Designing a nanobody against a helix-hairpin-helix protein

The target is the helix-hairpin-helix DNA-binding motif class 1 domain-containing protein from Chloroflexota, possibly just one domain of it: MDAILSNVGIESSADLSYIGIYIPEEGEEQSPQKIDINRAESWLFEALPGIGETRARAIVDYRSENGQFKRIEDLLQVKGIGQGTFDEIKDYITVSDSKTF

The starting nanobody, numbered sequentially along its chain, is: EVQLLESGGGLVQPGGSLRLSCAASGRTDLIQLMAWFRQAPGKERELVSEIKRDGVIKYADSVKGRFTISRDNSKNTLYLQMNSLKPEDTAVYYCNAVALGNRLVTAYWGQGTLVTVSS

Predicted structure:
Amino acid sequence: MDAILSNVGIESSADLSYIGIYIPEEGEEQSPQKIDINRAESWLFEALPGIGETRARAIVDYRSENGQFKRIEDLLQVKGIGQGTFDEIKDYITVSDSKTF
Amino acid sequence: EVQLLESGGGLVQPGGSLRLSCAASGRTDLIQLMAWFRQAPGKERELVSEIKRDGVIKYADSVKGRFTISRDNSKNTLYLQMNSLKPEDTAVYYCNAVALGNRLVTAYWGQGTLVTVSS
């Protein structure tokens, strides 16, 4: 783990819930991954196309109220997320138990 | 890919001002948002302000009206103008960038710059 990751309070493989994405191993740059919709906080969802503060909060609130998403398509149940928005973001997201990597 | 370098932290009295800078280099064309986070001793990291590629800006309630986020695209540099500083603003401030490309997401973090507000 380089000093930058230590400064952000993230240790290698120790706390993935903090940012909702995989933490690189020691000596490795942060690797591209998918956003885990069961772990990401609202600020990270706002990086996705069409997802502003309202939609990002709606995802987090839905998850808190209804339990973890089982499939990425379950986002369609979230208020404000329709098929068009889902189609724009589906390639950037995953669920915790996915084996599609 | 993307490197972020913060500067501008320091010691300041309550009511004072500081301007933080975050110079971004590398593949900055894929960045979708940039943000400032802060972490006070013994506390979790919290979002201070963010600016999306399309220009939409968000502030934490605790800093609205006092802090201003801005971006200079010619220098690939993110700024945080912090005015009317209070002791509770004391923290390490981190620059963050989130890039989307080729169906994957990457979050980049700077090393942090310390801001101390003390009377």

Every structure and binding outcome here is a computed prediction, with no experimental measurement behind it.

Problem: In which direction does K52R, in the binder's CDR2, push predicted binding?

Solution: Downward. In the starting design, which serves as the template, K52 hydrogen-bonds to the backbone of the target's E46 and I51. Arginine keeps the positive charge but ends in a broader, flat group that may fit this spot poorly. That is only an inference, because the variant yields no reliable model of the complex. The template keeps K52.

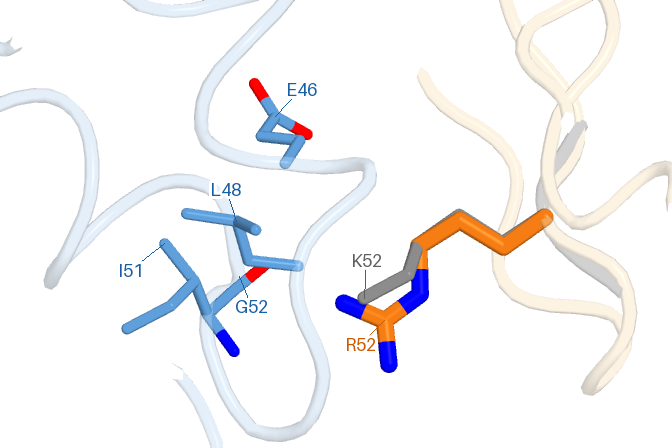
K52R, laid onto the earlier design's pose near target E46, L48, I51 and G52, with the old side chain gray, the new one orange and the target's residues blue. Dashes in these pictures mark polar contacts in a single prediction; a bond that most other predictions lack is treated as absent in the text.

Problem: Does D29S, in CDR1, do anything to predicted binding at all?

Solution: Not really, it is neutral. Neither the aspartate nor the smaller, uncharged serine makes lasting contact with the target, so there seems to be little to gain or lose here. The template is unchanged.

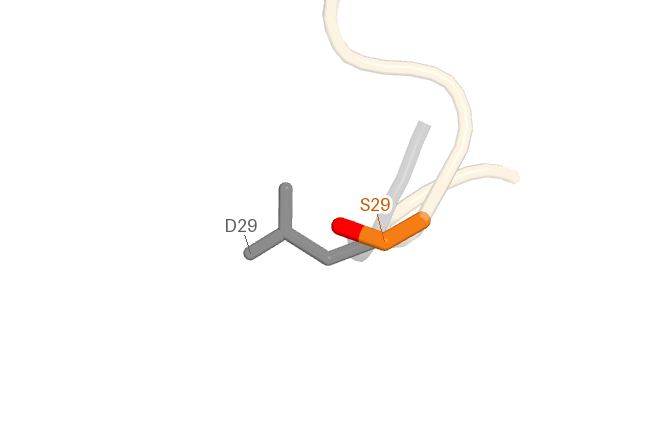
D29S, with no target residue close enough to be drawn.

Problem: Is the R103G variant, altered in CDR3, predicted to strengthen or weaken binding?

Solution: Neither; predicted binding stays about the same. The binder's R103 lies against the target's D91 and forms a salt bridge with it. Glycine gives that up, but its backbone hydrogen-bonds to target K34, and the binder shifts so that its L100 meets target A47 and L48. These gains may offset the lost charge pair. The template keeps R103.

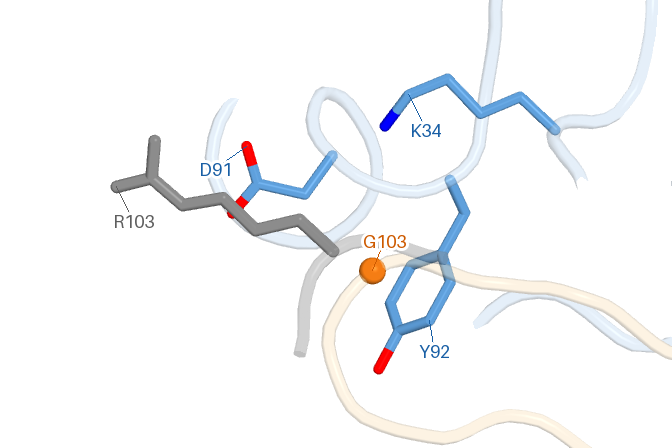
R103G, with target K34, D91 and Y92.

Problem: After L33H+V105L, in CDR1 and CDR3, is the binder expected to attach better than before?

Solution: No, it is expected to attach less well. In the template, L33 rests on the target's helical E46 and A47, while V105 sits against target I35 and Y92 and shares a backbone hydrogen bond with target Q33. The variant cannot be placed on the target with confidence. A polar ring at 33 or a longer side chain at 105 could each disturb a close fit, but this design cannot separate them. Both are dropped.

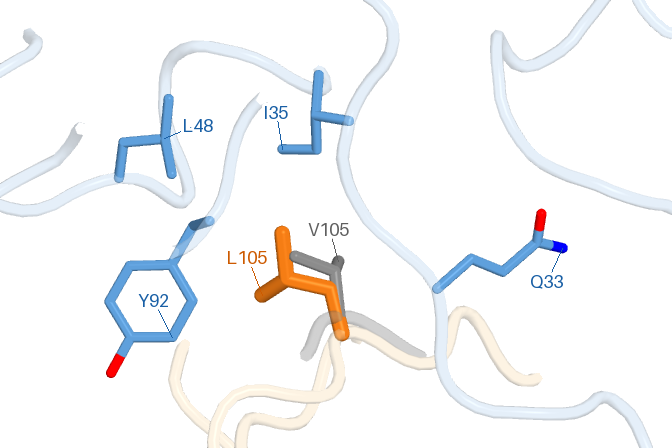
V105L, laid onto the earlier design's pose, with target Q33, I35, L48 and Y92.

Problem: L104F, in CDR3: good idea or bad idea for predicted binding?

Solution: Good idea, predicted affinity rises. The binder's leucine touches P32 and Q33 in a target loop, whereas phenylalanine touches only P32. Aromatic rings often lie well against proline, but the contacts alone do not explain the gain. L104F enters the template.

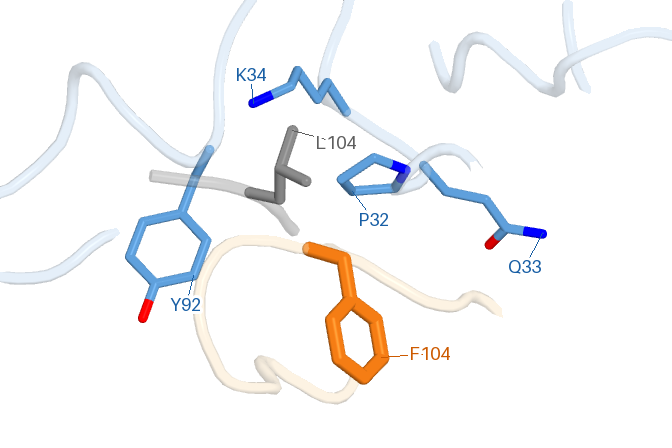
L104F, with target P32, Q33, K34 and Y92.

Problem: Which way does A107L, also in CDR3, move predicted binding?

Solution: Upward. The binder's alanine only grazes the target's I19, I21 and Q33, while leucine reaches far enough to settle against I21. The binder shifts, and its framework W109 loses touch with target I19. A larger nonpolar side chain probably fills space beside the target's isoleucine that alanine leaves open. The template now carries L104F+A107L.

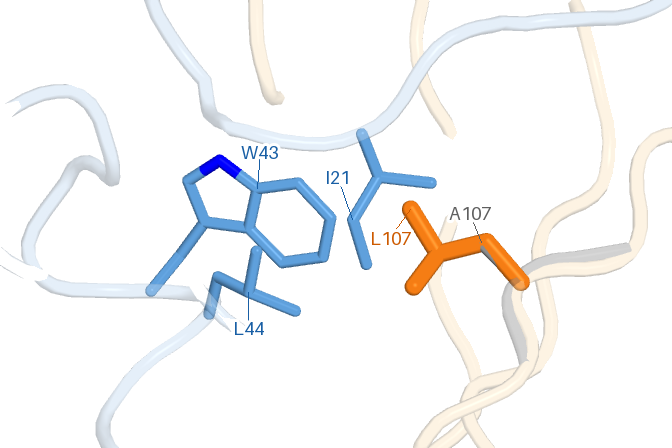
A107L, with the old binder laid onto the new pose, beside target I21, W43 and L44.

Problem: Does L33F, in CDR1, have any effect on predicted binding?

Solution: Yes, it weakens it. In this template, L33 lies against the target's W43 and A47, and phenylalanine keeps only W43. As the binder moves, its Q32 leaves target A47, its V98 leaves W43 and its V105 leaves I21. The ring seems to change how the binder sits on the helix, though which loss matters is unclear. L33 stays.

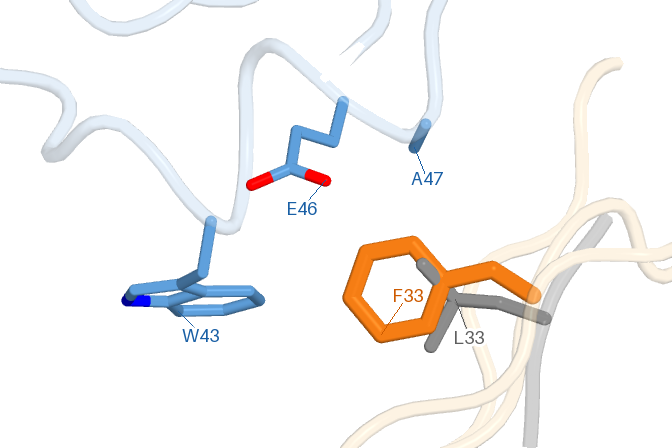
L33F, with target W43, E46 and A47.

Problem: Is I57T+F104L, in CDR2 and CDR3, predicted to strengthen or weaken binding?

Solution: It is predicted to weaken it. Binder position 57 has no consistent contact with the target as either isoleucine or threonine. Leucine at 104 touches target Q33 and K34 as well as P32, yet the backbone of binder G101 loses its hydrogen bond to target Y92. The drop agrees with the earlier preference for phenylalanine over leucine, although I57T may contribute. Neither substitution is kept.

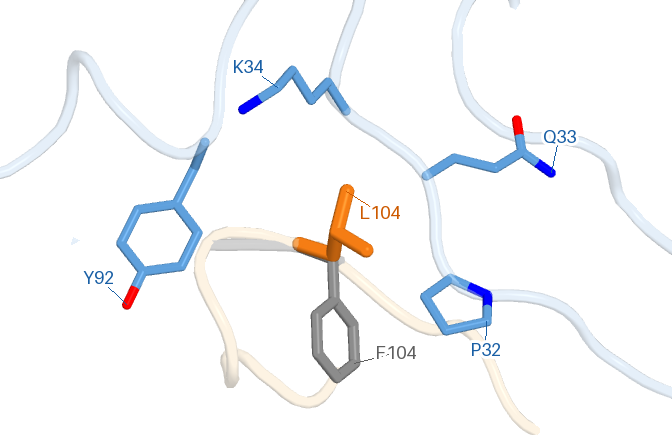
F104L, with target P32, Q33, K34 and Y92.

Problem: With L33H on its own, is the binder expected to attach better than the template does?

Solution: No, it is expected to attach far less well. Histidine retains leucine's contact with target W43 but not with A47, and the binder shifts, parting its V98 from W43. A small polar ring is probably a poor partner for this largely nonpolar patch. The result also suggests that L33H could account for the drop with L33H+V105L, leaving the effect of V105L unknown. The template keeps L33.

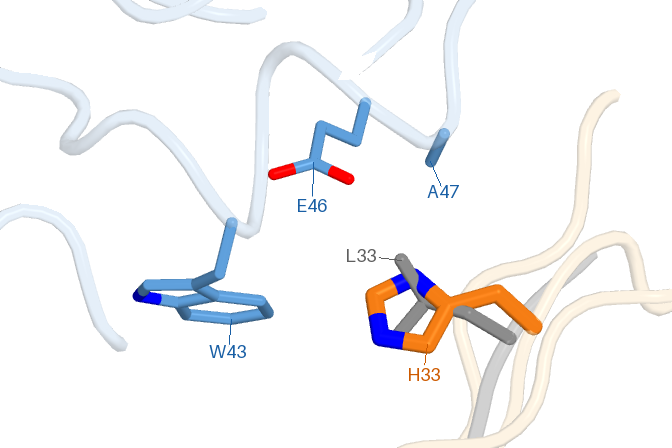
L33H, with target W43, E46 and A47.

Problem: What about L33Y: good or bad for predicted binding?

Solution: Neither, really. Predicted binding holds steady. Like leucine, tyrosine touches both W43 and A47 on the target. The binder still shifts, with its Q32 leaving target A47 and its L47 and V98 leaving W43. A ring is therefore tolerable here, and keeping position 33 against A47 may be what sets tyrosine apart from phenylalanine and histidine on this template. L33 remains in place.

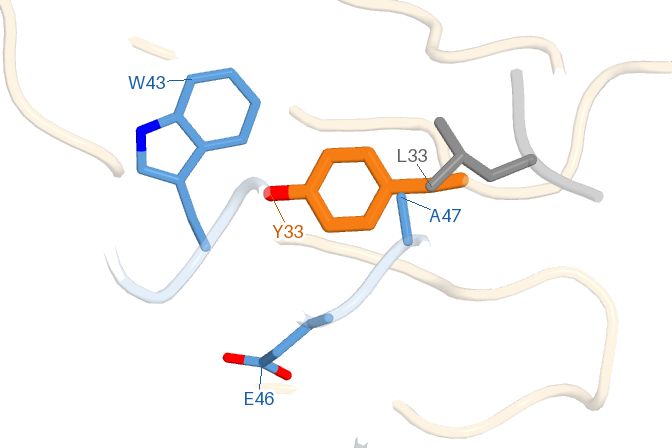
L33Y, with target W43, E46 and A47.

Problem: In which direction does Q32N, in CDR1, push predicted binding?

Solution: Nowhere; it stays put. The binder's glutamine leans on target A47, whereas the shorter asparagine hydrogen-bonds to that residue's backbone. In the shifted complex, binder L47 loses target W43, and binder V105 and L107 lose target I21. The new bond may roughly balance the lost packing. The template keeps Q32.

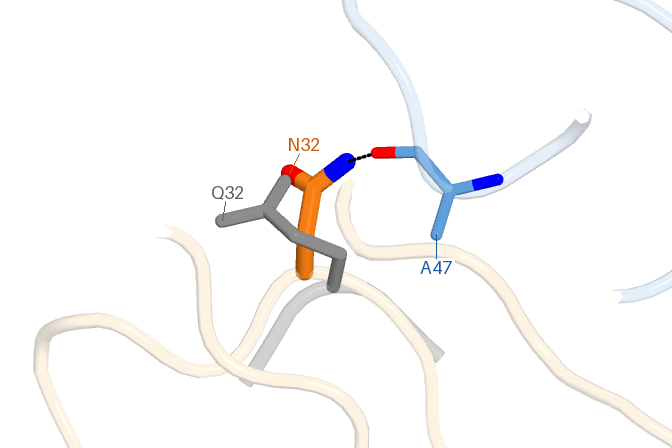
Q32N, with target A47.

Problem: Does L100Q, in CDR3, do anything to predicted binding?

Solution: Yes, it weakens it greatly. The binder's leucine rests on target Y92. Glutamine keeps that contact and adds a hydrogen bond to Y92, and binder T106 picks up target Q30. However, binder V105 loses target I21 and Y92, and binder Q32 loses target A47. The likely lesson is that Y92 is best met by nonpolar side chains, whose packing an added hydrogen bond does not replace. L100 stays.

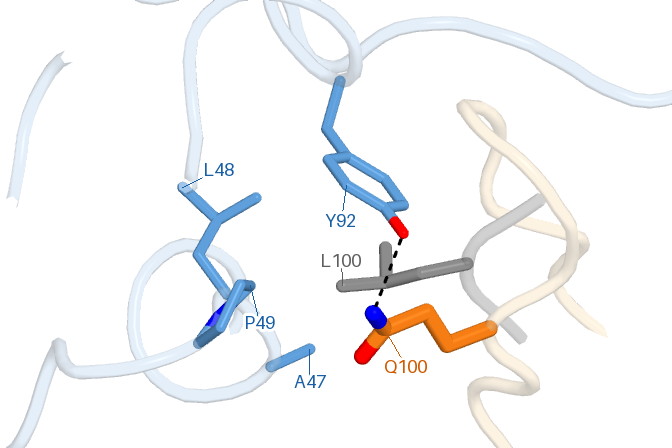
L100Q, with target A47, L48, P49 and Y92.

Problem: Is V98F+Y108F, both in CDR3, predicted to strengthen or weaken binding?

Solution: It is predicted to weaken it by a wide margin. The template's V98 nestles among the target's W43, L44 and A47, while its Y108 touches target Q30 and hydrogen-bonds to it through the backbone. No dependable arrangement of the complex emerges for the variant. Crowding by a large ring at 98 is plausible, since Y108F removes only a hydroxyl, but neither substitution is tested alone. Both are discarded.

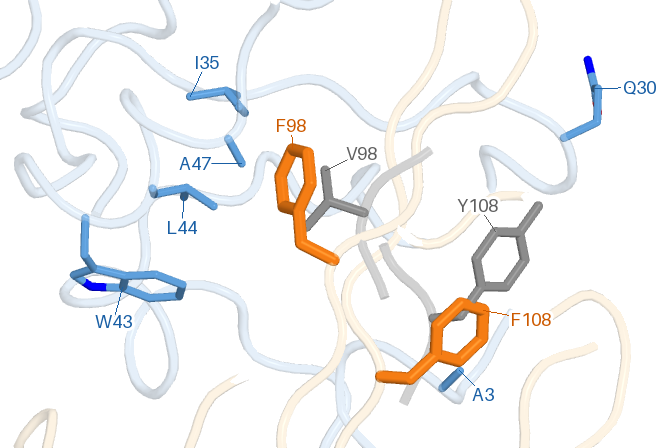
V98F+Y108F, with target A3, Q30, I35, W43, L44 and A47.

Problem: After E50H+D54G, both in CDR2, is the binder expected to attach better than before?

Solution: Yes, it is expected to attach better. The binder's E50 holds a negative charge close to the target's negative E46, whereas histidine only brushes W43 and E46. Position 54 stays clear of the target before and after. Binder L33 gains contact with E46 and binder K58 forms a salt bridge with target E53, while binder Q32 loses target A47. Relief of charge repulsion is a reasonable inference, but the credit belongs to the pair. Both join L104F+A107L in the template.

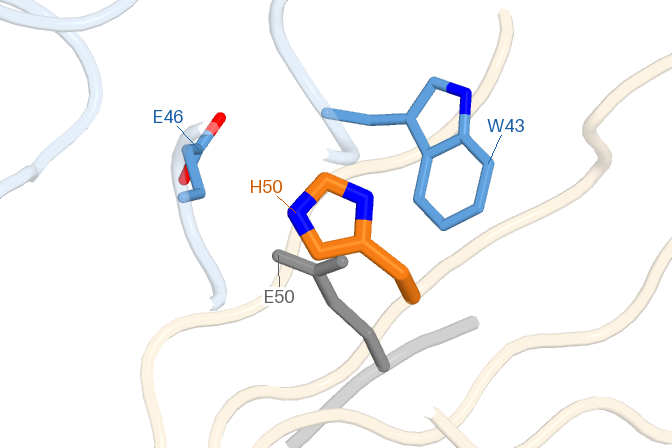
E50H, with target W43 and E46.

Problem: L33F on this updated template: good idea or bad idea for predicted binding?

Solution: Neither; predicted binding is about level. This time phenylalanine preserves leucine's contacts with target W43, E46 and A47, although the binder shifts and its L47 and V98 leave W43. As with tyrosine, a ring that still reaches A47 appears acceptable. The same substitution can thus fare differently once nearby residues change. The template keeps L33.

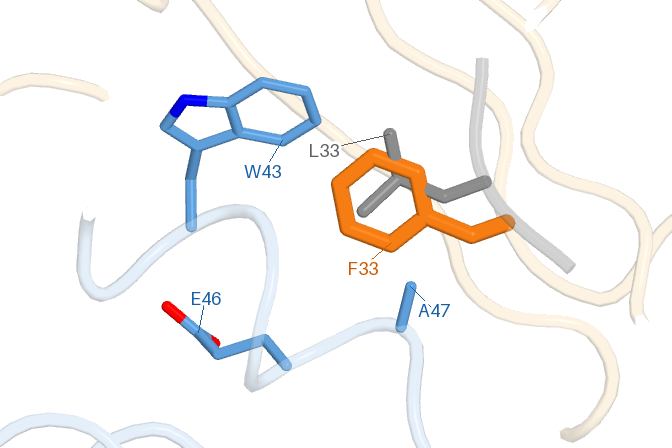
L33F, with target W43, E46 and A47.

Problem: Where does F104E, in CDR3, take predicted binding?

Solution: Nowhere; it remains about the same. Glutamate lies against target P32, as phenylalanine does. Since a charged side chain serves about as well, an aromatic ring seems unnecessary here, and the contacts do not reveal why leucine fares worse. F104 stays.

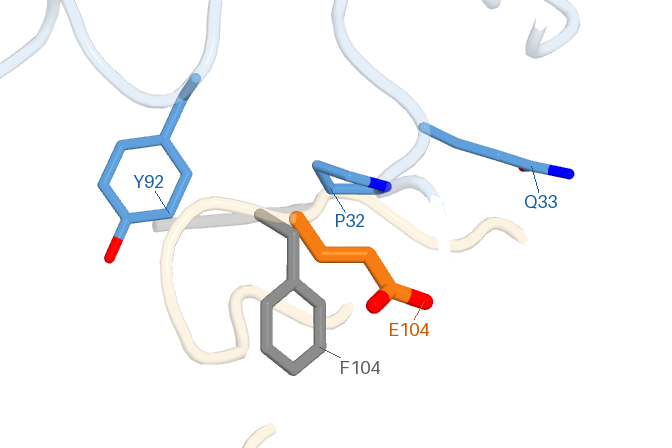
F104E, with target P32, Q33 and Y92.

Problem: Does F104W make any difference to predicted binding?

Solution: Not really, it is neutral. Tryptophan's larger ring system likewise rests on target P32 and finds no further partner. This suggests a fairly open position where extra bulk neither clashes nor helps. The template is unchanged.

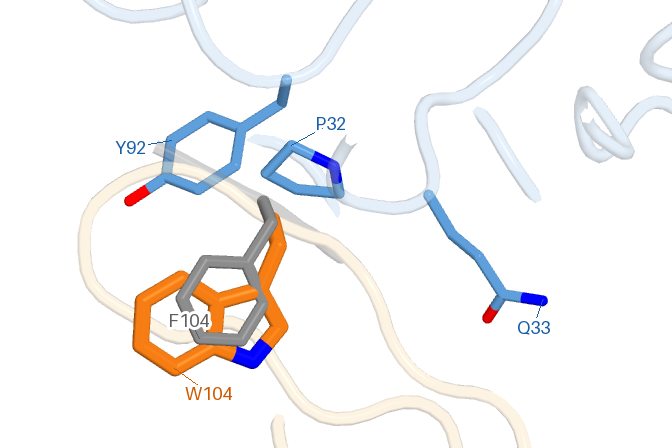
F104W, with target P32, Q33 and Y92.

Problem: Is the N96H variant, altered in CDR3, predicted to strengthen or weaken binding?

Solution: It is predicted to weaken it. The binder's asparagine only skims target W43, while histidine presses against it. The binder shifts, and its L33 and V98 both lose W43. The bulkier ring apparently gains its contact at the expense of nonpolar residues better suited to the tryptophan. N96 is retained.

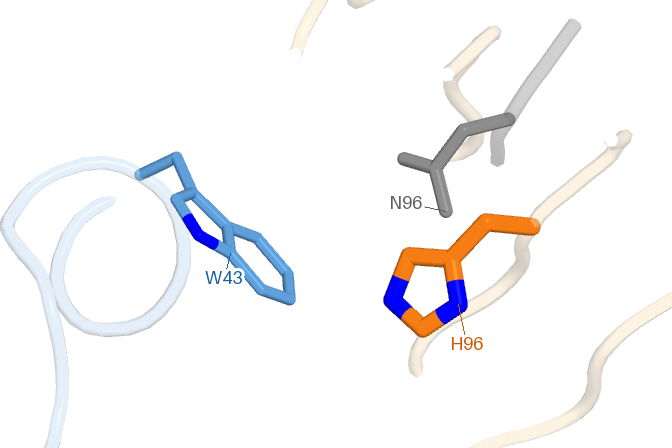
N96H, with target W43.

Problem: With K52I, in CDR2, is the binder expected to attach better than before?

Solution: No, it is expected to attach about as before. Lysine lies along target E46 and hydrogen-bonds to the backbone of E46 and I51. Isoleucine keeps only the packing on E46, while binder Q32 regains target A47. The charge and hydrogen bonds seem dispensable in this template, so arginine's earlier drop may reflect its size or shape. The template keeps K52.

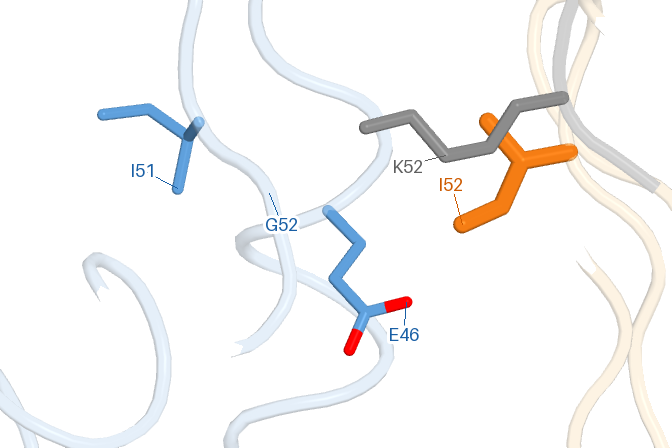
K52I, with target E46, I51 and G52.

The best design overall carries E50H+D54G+L104F+A107L. It is predicted to bind far better than the starting design, with a confidently modelled interface.

Its sequence is: EVQLLESGGGLVQPGGSLRLSCAASGRTDLIQLMAWFRQAPGKERELVSHIKRGGVIKYADSVKGRFTISRDNSKNTLYLQMNSLKPEDTAVYYCNAVALGNRFVTLYWGQGTLVTVSS

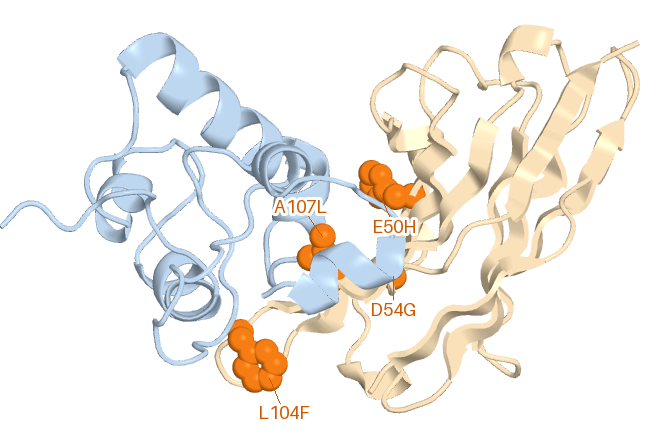
The whole final complex, with the target pale blue, the binder pale orange and the side chains that differ from the start as orange spheres.

The predictions favor a binder that covers the target's W43, L44 and A47 with nonpolar side chains, supplied by binder L33 and V98, with framework F37 and L47 also against W43. Leucine is the dependable choice at 33, where tyrosine or phenylalanine at best matches it. They also favor nonpolar residues along CDR3: L100 against target P49 and Y92, V105 against I21, I35 and Y92, and L107 against I19, I21 and L44. Backbone hydrogen bonds from binder G101 and N102 to target Y92, and from V105 to target Q33, accompany this packing.

Beside target P32, the predictions prefer phenylalanine to leucine at binder position 104, with glutamate and tryptophan doing about as well as phenylalanine. Near the acidic E46 and E53, they favor a less negative CDR2, as in E50H+D54G, with binder K58 pairing with E53. Binder position 52 accepts lysine or isoleucine, and the salt bridge from binder R103 to target D91 appears optional. The predictions argue against histidine at binder positions 33 and 96, glutamine at 100, arginine at 52 and the V98F+Y108F pair. Above all, they discourage buying a new contact at the cost of the nonpolar packing around the target's W43, A47 and Y92.